# Interface changes in a minibinder against a Peptidase C51 domain-containing protein

Target, a Peptidase C51 domain-containing protein from Bacteroidota: MNPAVGMGERIVGIANGYVGSIDYNLLSKKGDFLPGNTKCNKFVYDVLLQAGASPGLPNQPGRWGMPGPKPPIAAQWANANYNISGWVVVSSPMPGDVASFSGHVGIVSGNGLTISATLHNGVVRNDWGFRTGRTPVFRRFVGYSQYY

Starting binder, 73 residues: QEFNPAGSSDEEIINYAVPRMVEIVRANPGASRAELLRLMRDDVRLFDKAVRNTGERLTREELLDIIQELARQ

Co-folded model of the target and the binder:
Amino acid sequence: MNPAVGMGERIVGIANGYVGSIDYNLLSKKGDFLPGNTKCNKFVYDVLLQAGASPGLPNQPGRWGMPGPKPPIAAQWANANYNISGWVVVSSPMPGDVASFSGHVGIVSGNGLTISATLHNGVVRNDWGFRTGRTPVFRRFVGYSQYY
Amino acid sequence: QEFNPAGSSDEEIINYAVPRMVEIVRANPGASRAELLRLMRDDVRLFDKAVRNTGERLTREELLDIIQELARQ
């Protein structure tokens, strides 16, 4: 493992690899996320899991009889009073942070851009999280990486 | 049982409205696209309101294309 690579840079690198994928749009199935379900939060969760920055979710309801956590929904990421283990609310975004409004969540990629899974066109890099007139809730990883 | 959009997140609203639109398509196999949009008008209104915060823009034709494809599944 390259010790010079920070978690934020790792998260952005993984998210960039998904740009163009339609595996998270409204028509696709992704694990337990069925066609007709929004999947922006599943995209973020899968990126964070792959990076070793998985959000701990002991307070998110699991499936009956199944111990695994569910990906936080965009509204949970965007609720500053909702605890997401390993992730803290920050006022100034940096690459690798999670940006969220109640209806959509994505990854800050830098240079005023975000990467997120859209309902039709799939995973895109655009200015969604930095448009004027509104500010998302930003969160940063401060937990313990499972890859170190 | 009773859905309350005022107390729901945008994700919950989308996940409520999309299956309802799919069922309208499935229940009306001979209907024109204009008639389908009329029948699902309230659900389209909920969907459009919830999607507004994402910065995504789907035309009504794009939405109907997606809903019709879902209904075929």
């Amino acid at each position: 493992m390259n010790p010079a690579v920070g978690m934020g840079e790792r998260i952005v690198g993984i998210a960039n690899g998904y740009v163009g994928s339609i595996d998270y749009n409204l028509l696709s199935k992704k694990g337990d996320f069925l066609p007709g379900n929004t999947k922006c939060n599943k995209f973020v969760y899968d990126v964070l899991l792959q990076a070793g920055a998985s959000p701990g979710l002991p307070n998110q309801p699991g499936r009956w009889g199944m111990p695994g956590p569910k990906p936080p929904i965009a509204a949970q990421w965007a609720n500053a009073n909702y605890n997401i283990s390993g992730w803290v609310v920050v006022s100034s975004p940096m690459p690798g942070d999670v940006a969220s409004f109640s209806g959509h969540v994505g990854i800050v990629s830098g240079n005023g851009l975000t990467i997120s899974a859209t309902l039709h066109n799939g995973v895109v890099r655009n200015d969604w999280g930095f448009r004027t007139g509104r500010t998302p809730v930003f969160r940063r990883f401060v937990g313990y990486s499972q890859y170190y | 049982q009773e859905f309350n959009p005022a107390g729901s997140s945008d994700e919950e609203i989308i996940n409520y409205a999309v299956p309802r639109m799919v069922e309208i398509v499935r229940a009306n196999p001979g209907a024109s696209r204009a008639e389908l949009l009329r029948l699902m008008r309230d659900d389209v209104r909920l969907f459009d309101k919830a999607v507004r915060n994402t910065g995504e823009r789907l035309t009504r034709e794009e939405l109907l294309d997606i809903i019709q494809e879902l209904a075929r599944q």

All complexes described here are computer models, and the binding outcomes drawn from them are predictions, not measurements.

## Design 1: E11V + E56Q

Introduced into the starting binder, E11V + E56Q produces a predicted loss in binding. Glu11, in binder helix 1, rests against target Ile73 and Ala74 and hydrogen-bonds to the Ala74 backbone. Valine cannot form that bond and touches target Gly103 instead. In the loop after helix 2, Gln56 keeps the glutamate's bond to the target Leu119 backbone but trades contact with Thr118 for a bond to His104. Binder Arg57 also approaches target Arg131, which may add repulsion. The starting binder remains the working design.

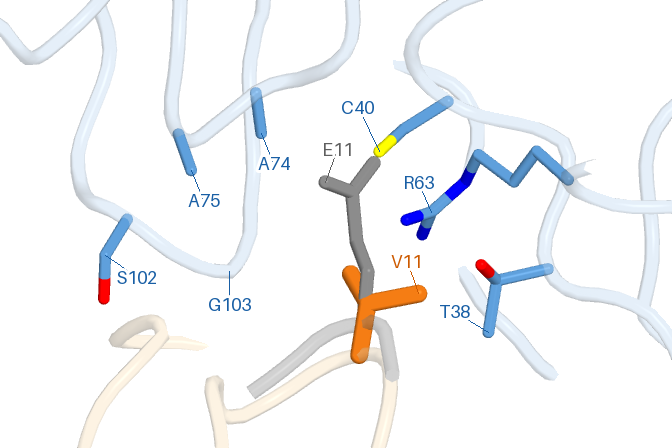
E11V near target Thr38, Ala74 and Gly103, with the old side chain gray, the new one orange and target residues blue. In every panel, a dashed line is a polar contact in that particular model; the description keeps to bonds found in a majority of the models.

## Design 2: S9D + L70F

Carrying S9D + L70F, the complex is predicted to be far less stable than the working design. Binder Ser9, just before helix 1, only grazes the target, whereas Leu70 in helix 3 lies against target Leu27, Pro35 and Gly36. An aromatic ring may crowd that patch, or the added charge may be unwelcome, but the binder cannot be placed reliably enough to tell.

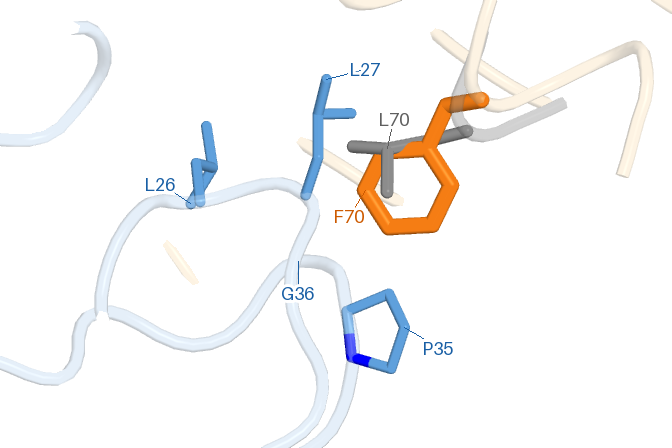
L70F with target Leu26, Leu27, Pro35 and Gly36.

## Design 3: I14L + R52E

Predicted binding under I14L + R52E is impaired. Leu14 in binder helix 1 meets target Thr38 just as isoleucine does. In helix 2, Glu52 loses the arginine's faint contact with target Arg134 and forms no salt bridge, despite its complementary charge. These small differences do not explain the loss.

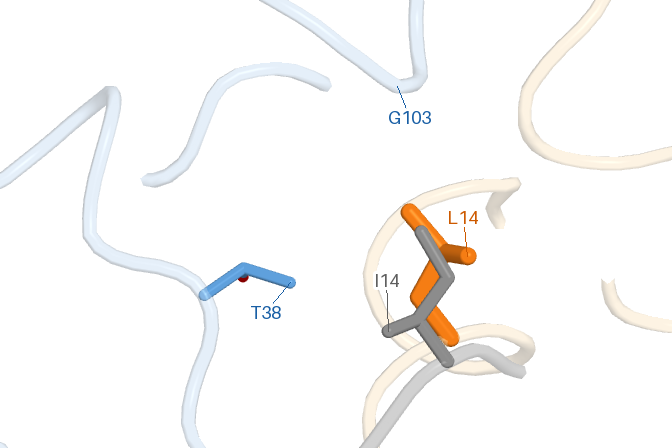
I14L with target Thr38 and Gly103.

## Design 4: E11M + E69P

E11M + E69P destabilizes the modeled complex. Binder Met11 reaches target Cys40, Ala74 and Gly103 but gives up the hydrogen bond to the Ala74 backbone. Binder Pro69 still touches target Leu27, although proline lacks an amide hydrogen and may distort the end of helix 3. Either change could be responsible.

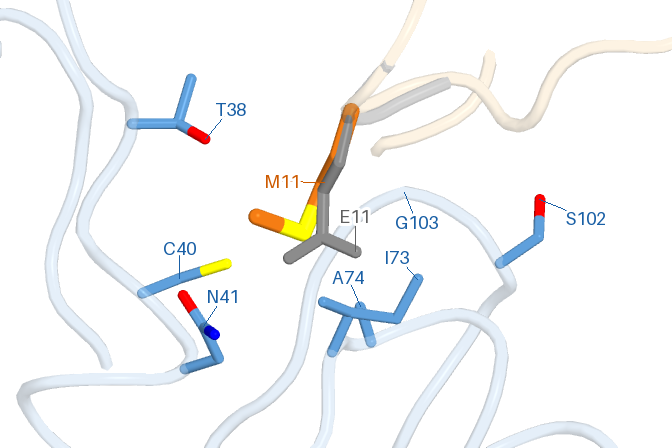
E11M with target Cys40, Ile73, Ala74 and Gly103.

## Design 5: S9G + V18T + L58T

Introduced into the working design, S9G + V18T + L58T lowers predicted binding. Binder Gly9 loses a marginal contact, and Thr18 in helix 1 sits against target Gly36 as valine does. In the loop before helix 3, Leu58 contacts target His120, but the shorter Thr58 only brushes Leu119, while binder Glu62 now meets His120. Reduced nonpolar surface at positions 18 and 58 is a plausible cause.

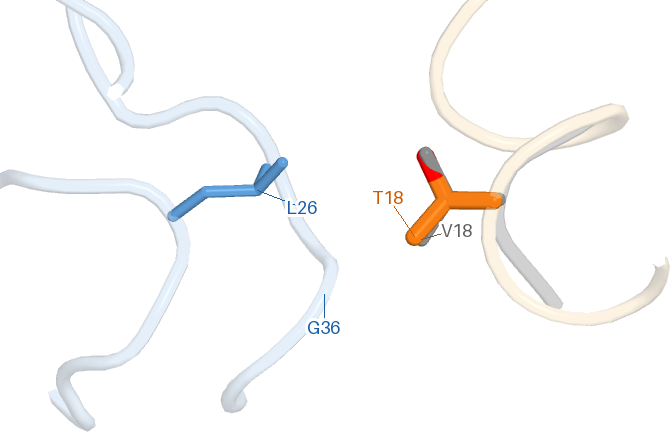
V18T with target Leu26 and Gly36.

## Design 6: E11Q + L58I

With E11Q + L58I, the modeled complex appears more stable than the working design. Binder Gln11 keeps the bond to the target Ala74 backbone and adds hydrogen bonds to Thr38 and Asn41. Its amide can both donate and accept, which probably suits these polar neighbors better than a carboxylate does. Binder Ile58 shifts from target His120 to Leu119, a nonpolar partner, and binder Gln73 bonds to the target Leu27 backbone. Both changes enter the working design.

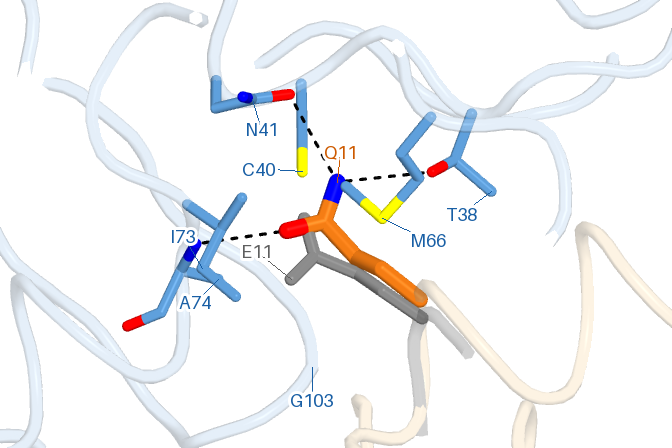
E11Q with target Thr38, Asn41 and Ala74.

## Design 7: E2D + F3Y + Q11L

Binding under E2D + F3Y + Q11L is predicted to be severely impaired. Binder positions 2 and 3 have no lasting target contact before or after. Leu11 touches target Thr38 but cannot reproduce the glutamine's hydrogen bonds. The binder shifts on the target, and its Asp10 loses a bond to target Ser102. Removal of the polar anchor at position 11 is the likeliest cause.

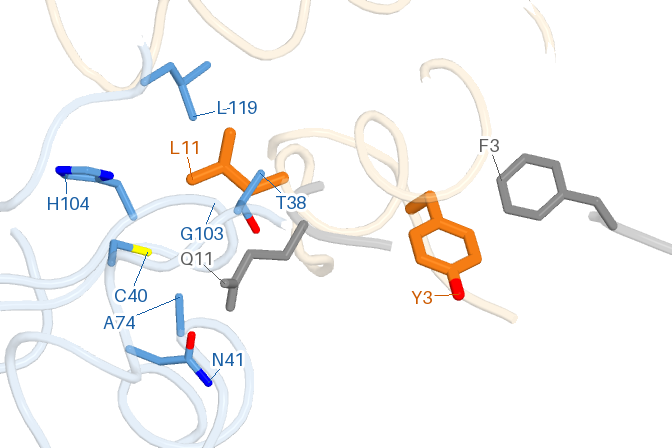
Q11L and F3Y with target residues including Thr38, Asn41, Ala74 and Leu119.

## Design 8: Q1G + S8P + E56K

Q1G + S8P + E56K strongly destabilizes the modeled complex. Neither N-terminal position engages the target. Binder Glu56 lies against target Thr118 and Leu119 and bonds to the Leu119 backbone, whereas Lys56 contacts His104 and Leu119 without that bond. A positive charge near target Arg131 may also be unfavorable, although an effect of Pro8 on the binder's own backbone cannot be excluded.

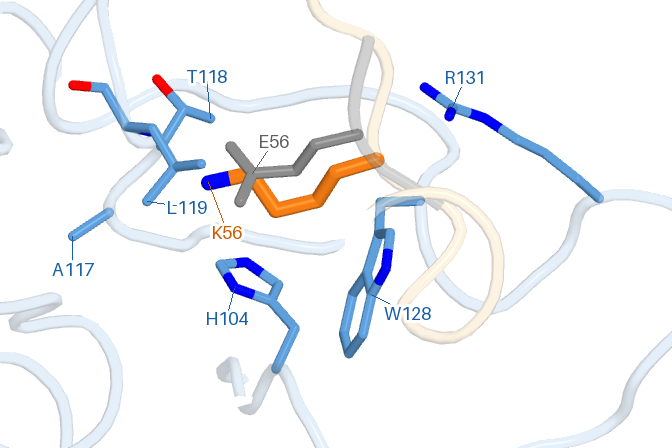
E56K with target His104, Thr118, Leu119 and Arg131.

## Design 9: E2V + G55N + L70I

Introduced together, E2V + G55N + L70I produce no net change in predicted binding. Binder Gly55, just after helix 2, bonds to target Arg131 through its backbone. Asn55 bonds to target Ser116, Asn126 and Arg131 and lies against His104, Thr118 and Trp128. However, binder Thr54 loses target Gly103 and His104, and Ile70 no longer reaches target Gly36, so gains and losses may cancel. Binder Val2 makes no contact. The changes are not retained.

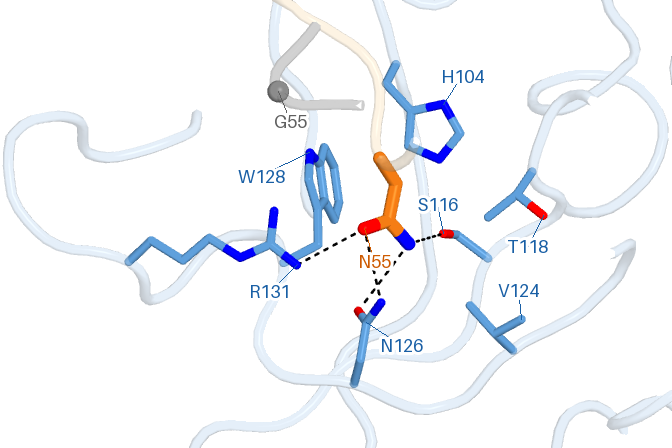
G55N with target Ser116, Asn126, Trp128 and Arg131, the old binder overlaid on the new pose.

## Design 10: S9Q + Y16H

Carrying S9Q + Y16H, the modeled complex appears about as stable as the working design. The longer binder Gln9 settles against target Ala75, which serine only skims, while position 16 in helix 1 stays off the interface. The added peripheral contact seems to be worth little, and neither change is kept.

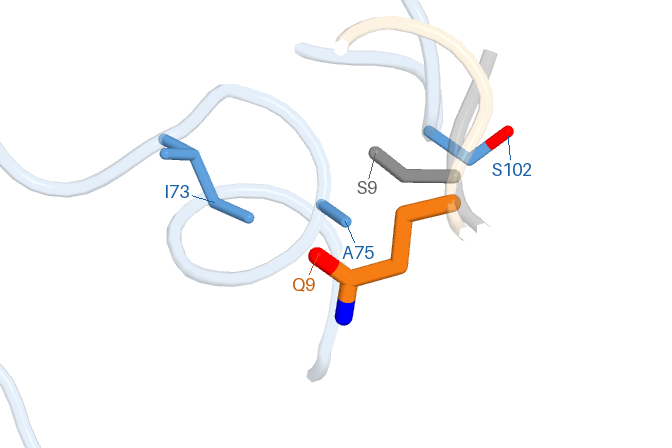
S9Q with target Ile73, Ala75 and Ser102.

## Design 11: E62I + I66M

Predicted binding under E62I + I66M is improved. Both positions lie in binder helix 3. Ile62 rests on target His120, which the glutamate scarcely reaches, and flexible Met66 adds target Leu27 to the isoleucine's contacts with Leu26 and His120. Binder Val18 and Leu70 also gain target Leu26, and Glu56 bonds to the His120 backbone. Fuller coverage of this largely nonpolar patch probably outweighs the bonds lost from the binder Asn53 backbone and from Gln73. Both changes join the working design.

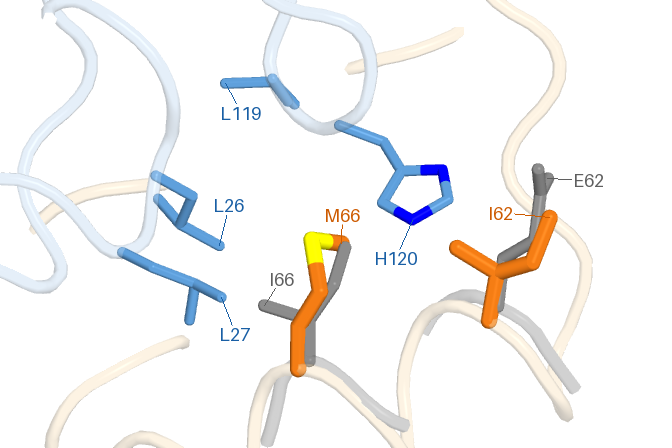
I66M and E62I with target Leu26, Leu27, Leu119 and His120.

## Design 12: E56K + Q73R

E56K + Q73R reduces the predicted stability of the complex. Binder Lys56 bonds to target His104 but abandons Thr118 and the backbone bonds to Leu119 and His120. At the binder's C-terminus, Arg73 turns a faint contact with target Leu27 into packing and a backbone bond, while Met66 loses that leucine. As in design 8, the loss of Glu56 is the probable cost.

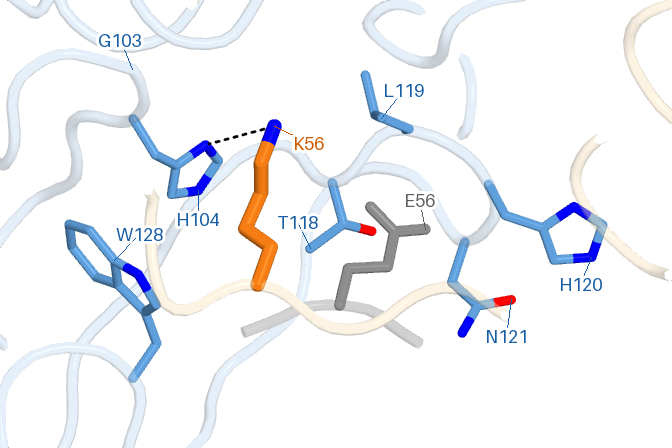
E56K with target His104, Thr118, Leu119 and His120.

## Design 13: V25A + K49R

Introduced into the working design, V25A + K49R leaves predicted binding essentially where it was. Neither position 25 in binder helix 1 nor position 49 in helix 2 has a persistent target contact, which probably explains the tolerance. Binder Thr54 regains target Gly103 without evident benefit, and the changes are dropped.

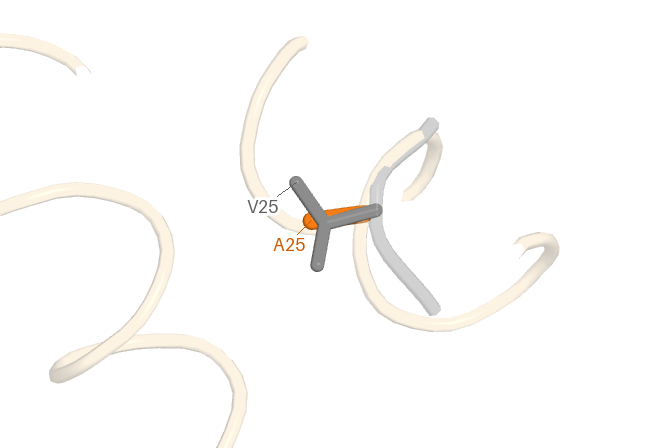
V25A, with no target residue close enough to be drawn.

## Design 14: G7E + Q11E + M66L

With G7E + Q11E + M66L, the modeled complex appears less stable than the working design. Binder Glu7 only brushes target Arg63, and Leu66 keeps the methionine's partners. The clearest difference is at binder Glu11, which retains the target Ala74 backbone bond but loses the bonds to Thr38 and Asn41 and the contact with Cys40. This suggests that the amide matters, though it is not tested alone.

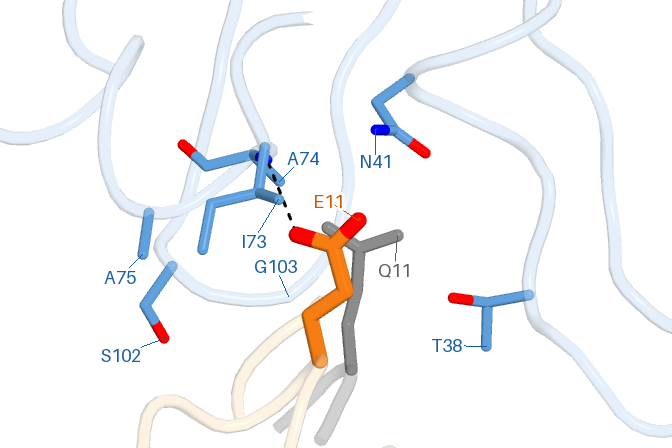
Q11E with target Thr38, Asn41, Ile73 and Ala74.

## Design 15: V51L + N53G

Predicted binding under V51L + N53G is preserved. In binder helix 2, Leu51 has less contact with target Leu119 than valine does, despite being larger. Gly53 gives up the asparagine's hydrogen bond to target Arg134 and only skims Phe101, Gly103 and Arg134. The Asn53 side chain therefore seems to contribute little. The working design stays as it is.

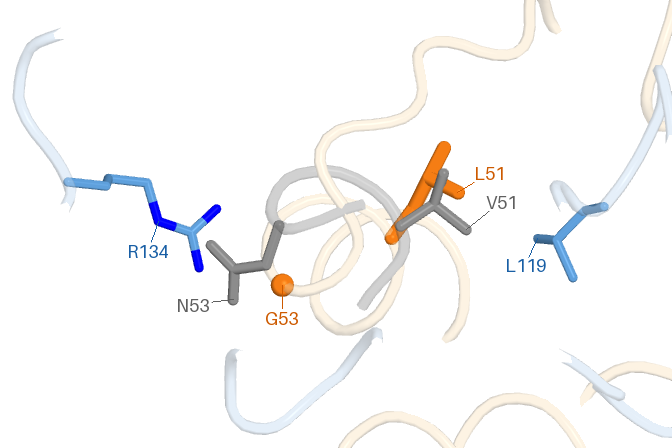
N53G and V51L with target Leu119 and Arg134.

## Design 16: Q11L + V18D

Q11L + V18D greatly destabilizes the modeled complex. No dependable binding position emerges, so the new contacts are unknown. Leucine cannot make the hydrogen bonds of binder Gln11, and aspartate introduces a charge where binder Val18 meets target Leu26 and Gly36. Both are plausible liabilities, and design 7 already casts suspicion on Leu11.

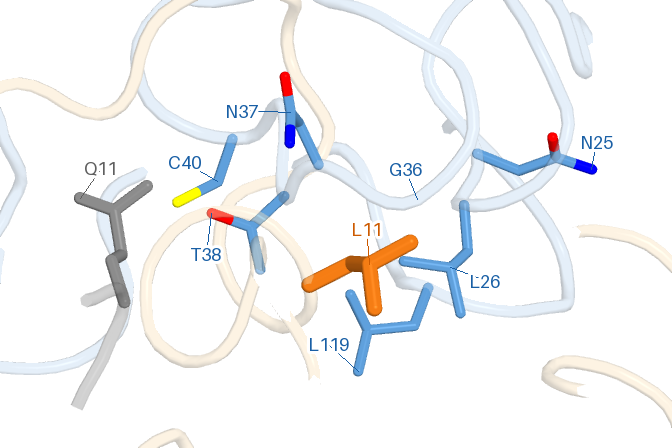
Q11L with target residues including Asn37, Thr38 and Cys40, the variant overlaid on the working design's pose.

## Design 17: P19G + N53D + Q68L

Introduced into the working design, P19G + N53D + Q68L produces a predicted gain in binding. Binder Asn53 offers only a hydrogen bond to target Arg134. Asp53 forms a salt bridge with that arginine, bonds to the Ser102 side chain and the Ser102 and Gly103 backbone, and lies against Phe101 and Gly103. Its own backbone bonds to target Trp128. A carboxylate appears well matched to this cluster of donors beside a positive charge. Binder positions 19 and 68 make no target contact, though indirect effects are possible. All three changes are carried forward.

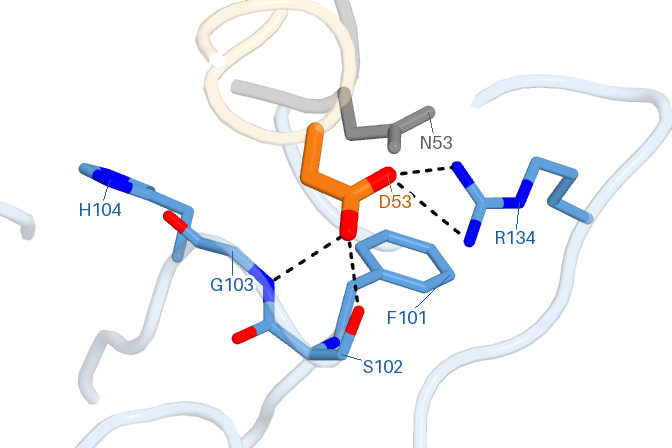
N53D with target Phe101, Ser102, Gly103 and Arg134.

## Design 18: Q11E + D53N + E69A

Carrying Q11E + D53N + E69A, the modeled complex appears less stable than the working design. Binder Glu11 again loses the bonds to target Thr38 and Asn41, and neutral Asn53 keeps only glancing contacts in place of the salt bridge and hydrogen bonds. Binder Ala69 still meets target Leu27, but Met66 does not. The two reversions probably account for the loss, in unknown shares.

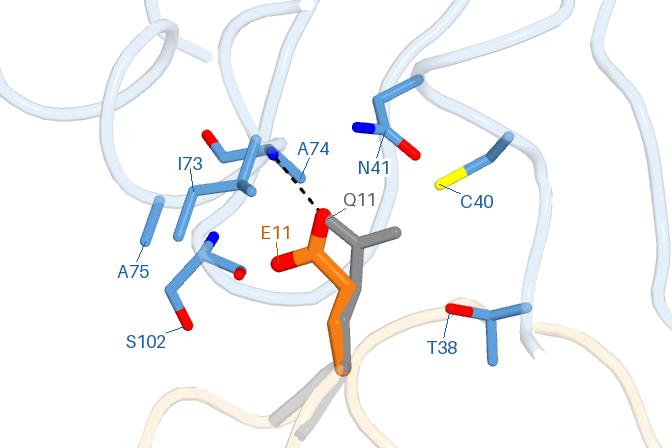
Q11E with target Thr38, Asn41, Ile73 and Ala74.

## Design 19: D53S + I62F

Binding under D53S + I62F is predicted to be impaired. Binder Ser53 keeps bonds to target Gly103 and Trp128 but loses Ser102 and the Arg134 salt bridge. Phe62 contacts target His120 as isoleucine does, while binder Val51 and Met66 lose target Leu119 and Leu27, respectively. The missing carboxylate is a likely cause, and the bulkier ring may contribute.

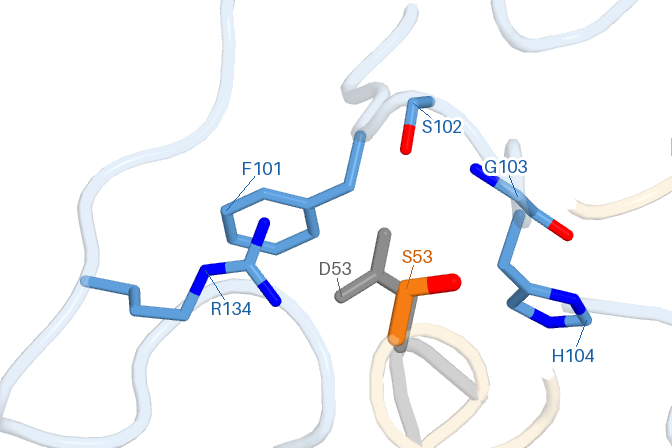
D53S with target Ser102, Gly103 and Arg134.

## Overall design and the target's preferences

The best design is design 17, which carries E11Q + P19G + N53D + L58I + E62I + I66M + Q68L. Its interface is modeled with confidence, and its predicted binding is far better than that of the starting binder.

Final binder: QEFNPAGSSDQEIINYAVGRMVEIVRANPGASRAELLRLMRDDVRLFDKAVRDTGERITREILLDMILELARQ

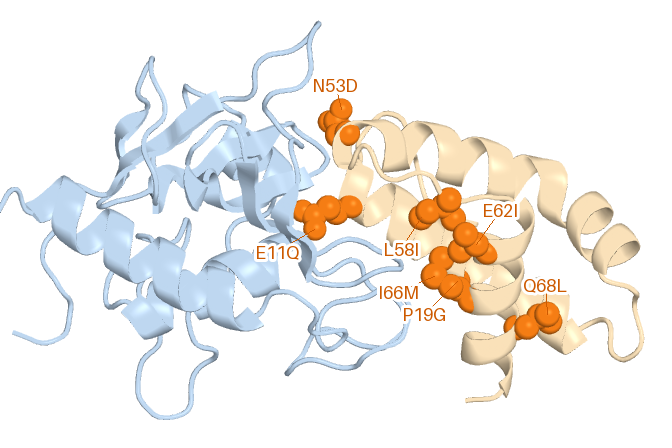
The final complex, with the target pale blue, the binder pale orange and side chains that differ from the start as orange spheres.

Because changes always come in groups, preferences at single positions are inferences. The predictions favor three polar anchors on the binder. Position 11 suits glutamine, whose amide links target Thr38, Asn41 and the Ala74 backbone. Position 53 suits aspartate, which engages target Arg134, Ser102 and Gly103. Position 56 suits glutamate, bonded to the target Leu119 and His120 backbone.

Around these anchors, the predictions favor nonpolar side chains. Binder Phe47, Val51 and Ile58 cover target Leu119, and Ile62 and Met66 cover His120. Binder Val18, Met66 and Leu70 share the surface formed by target Leu26, Leu27, Pro35 and Gly36, while Ile14 rests on Thr38.

The models argue against nonpolar or acidic residues at binder position 11, against trading Asp53 for a neutral residue, and against lysine or glutamine at 56. More tentatively, they disfavor polar residues at 18 and 58, phenylalanine at 62 and 70, and proline at 69. Extra contacts at positions 9 and 55 bring no net predicted gain in the combinations tried.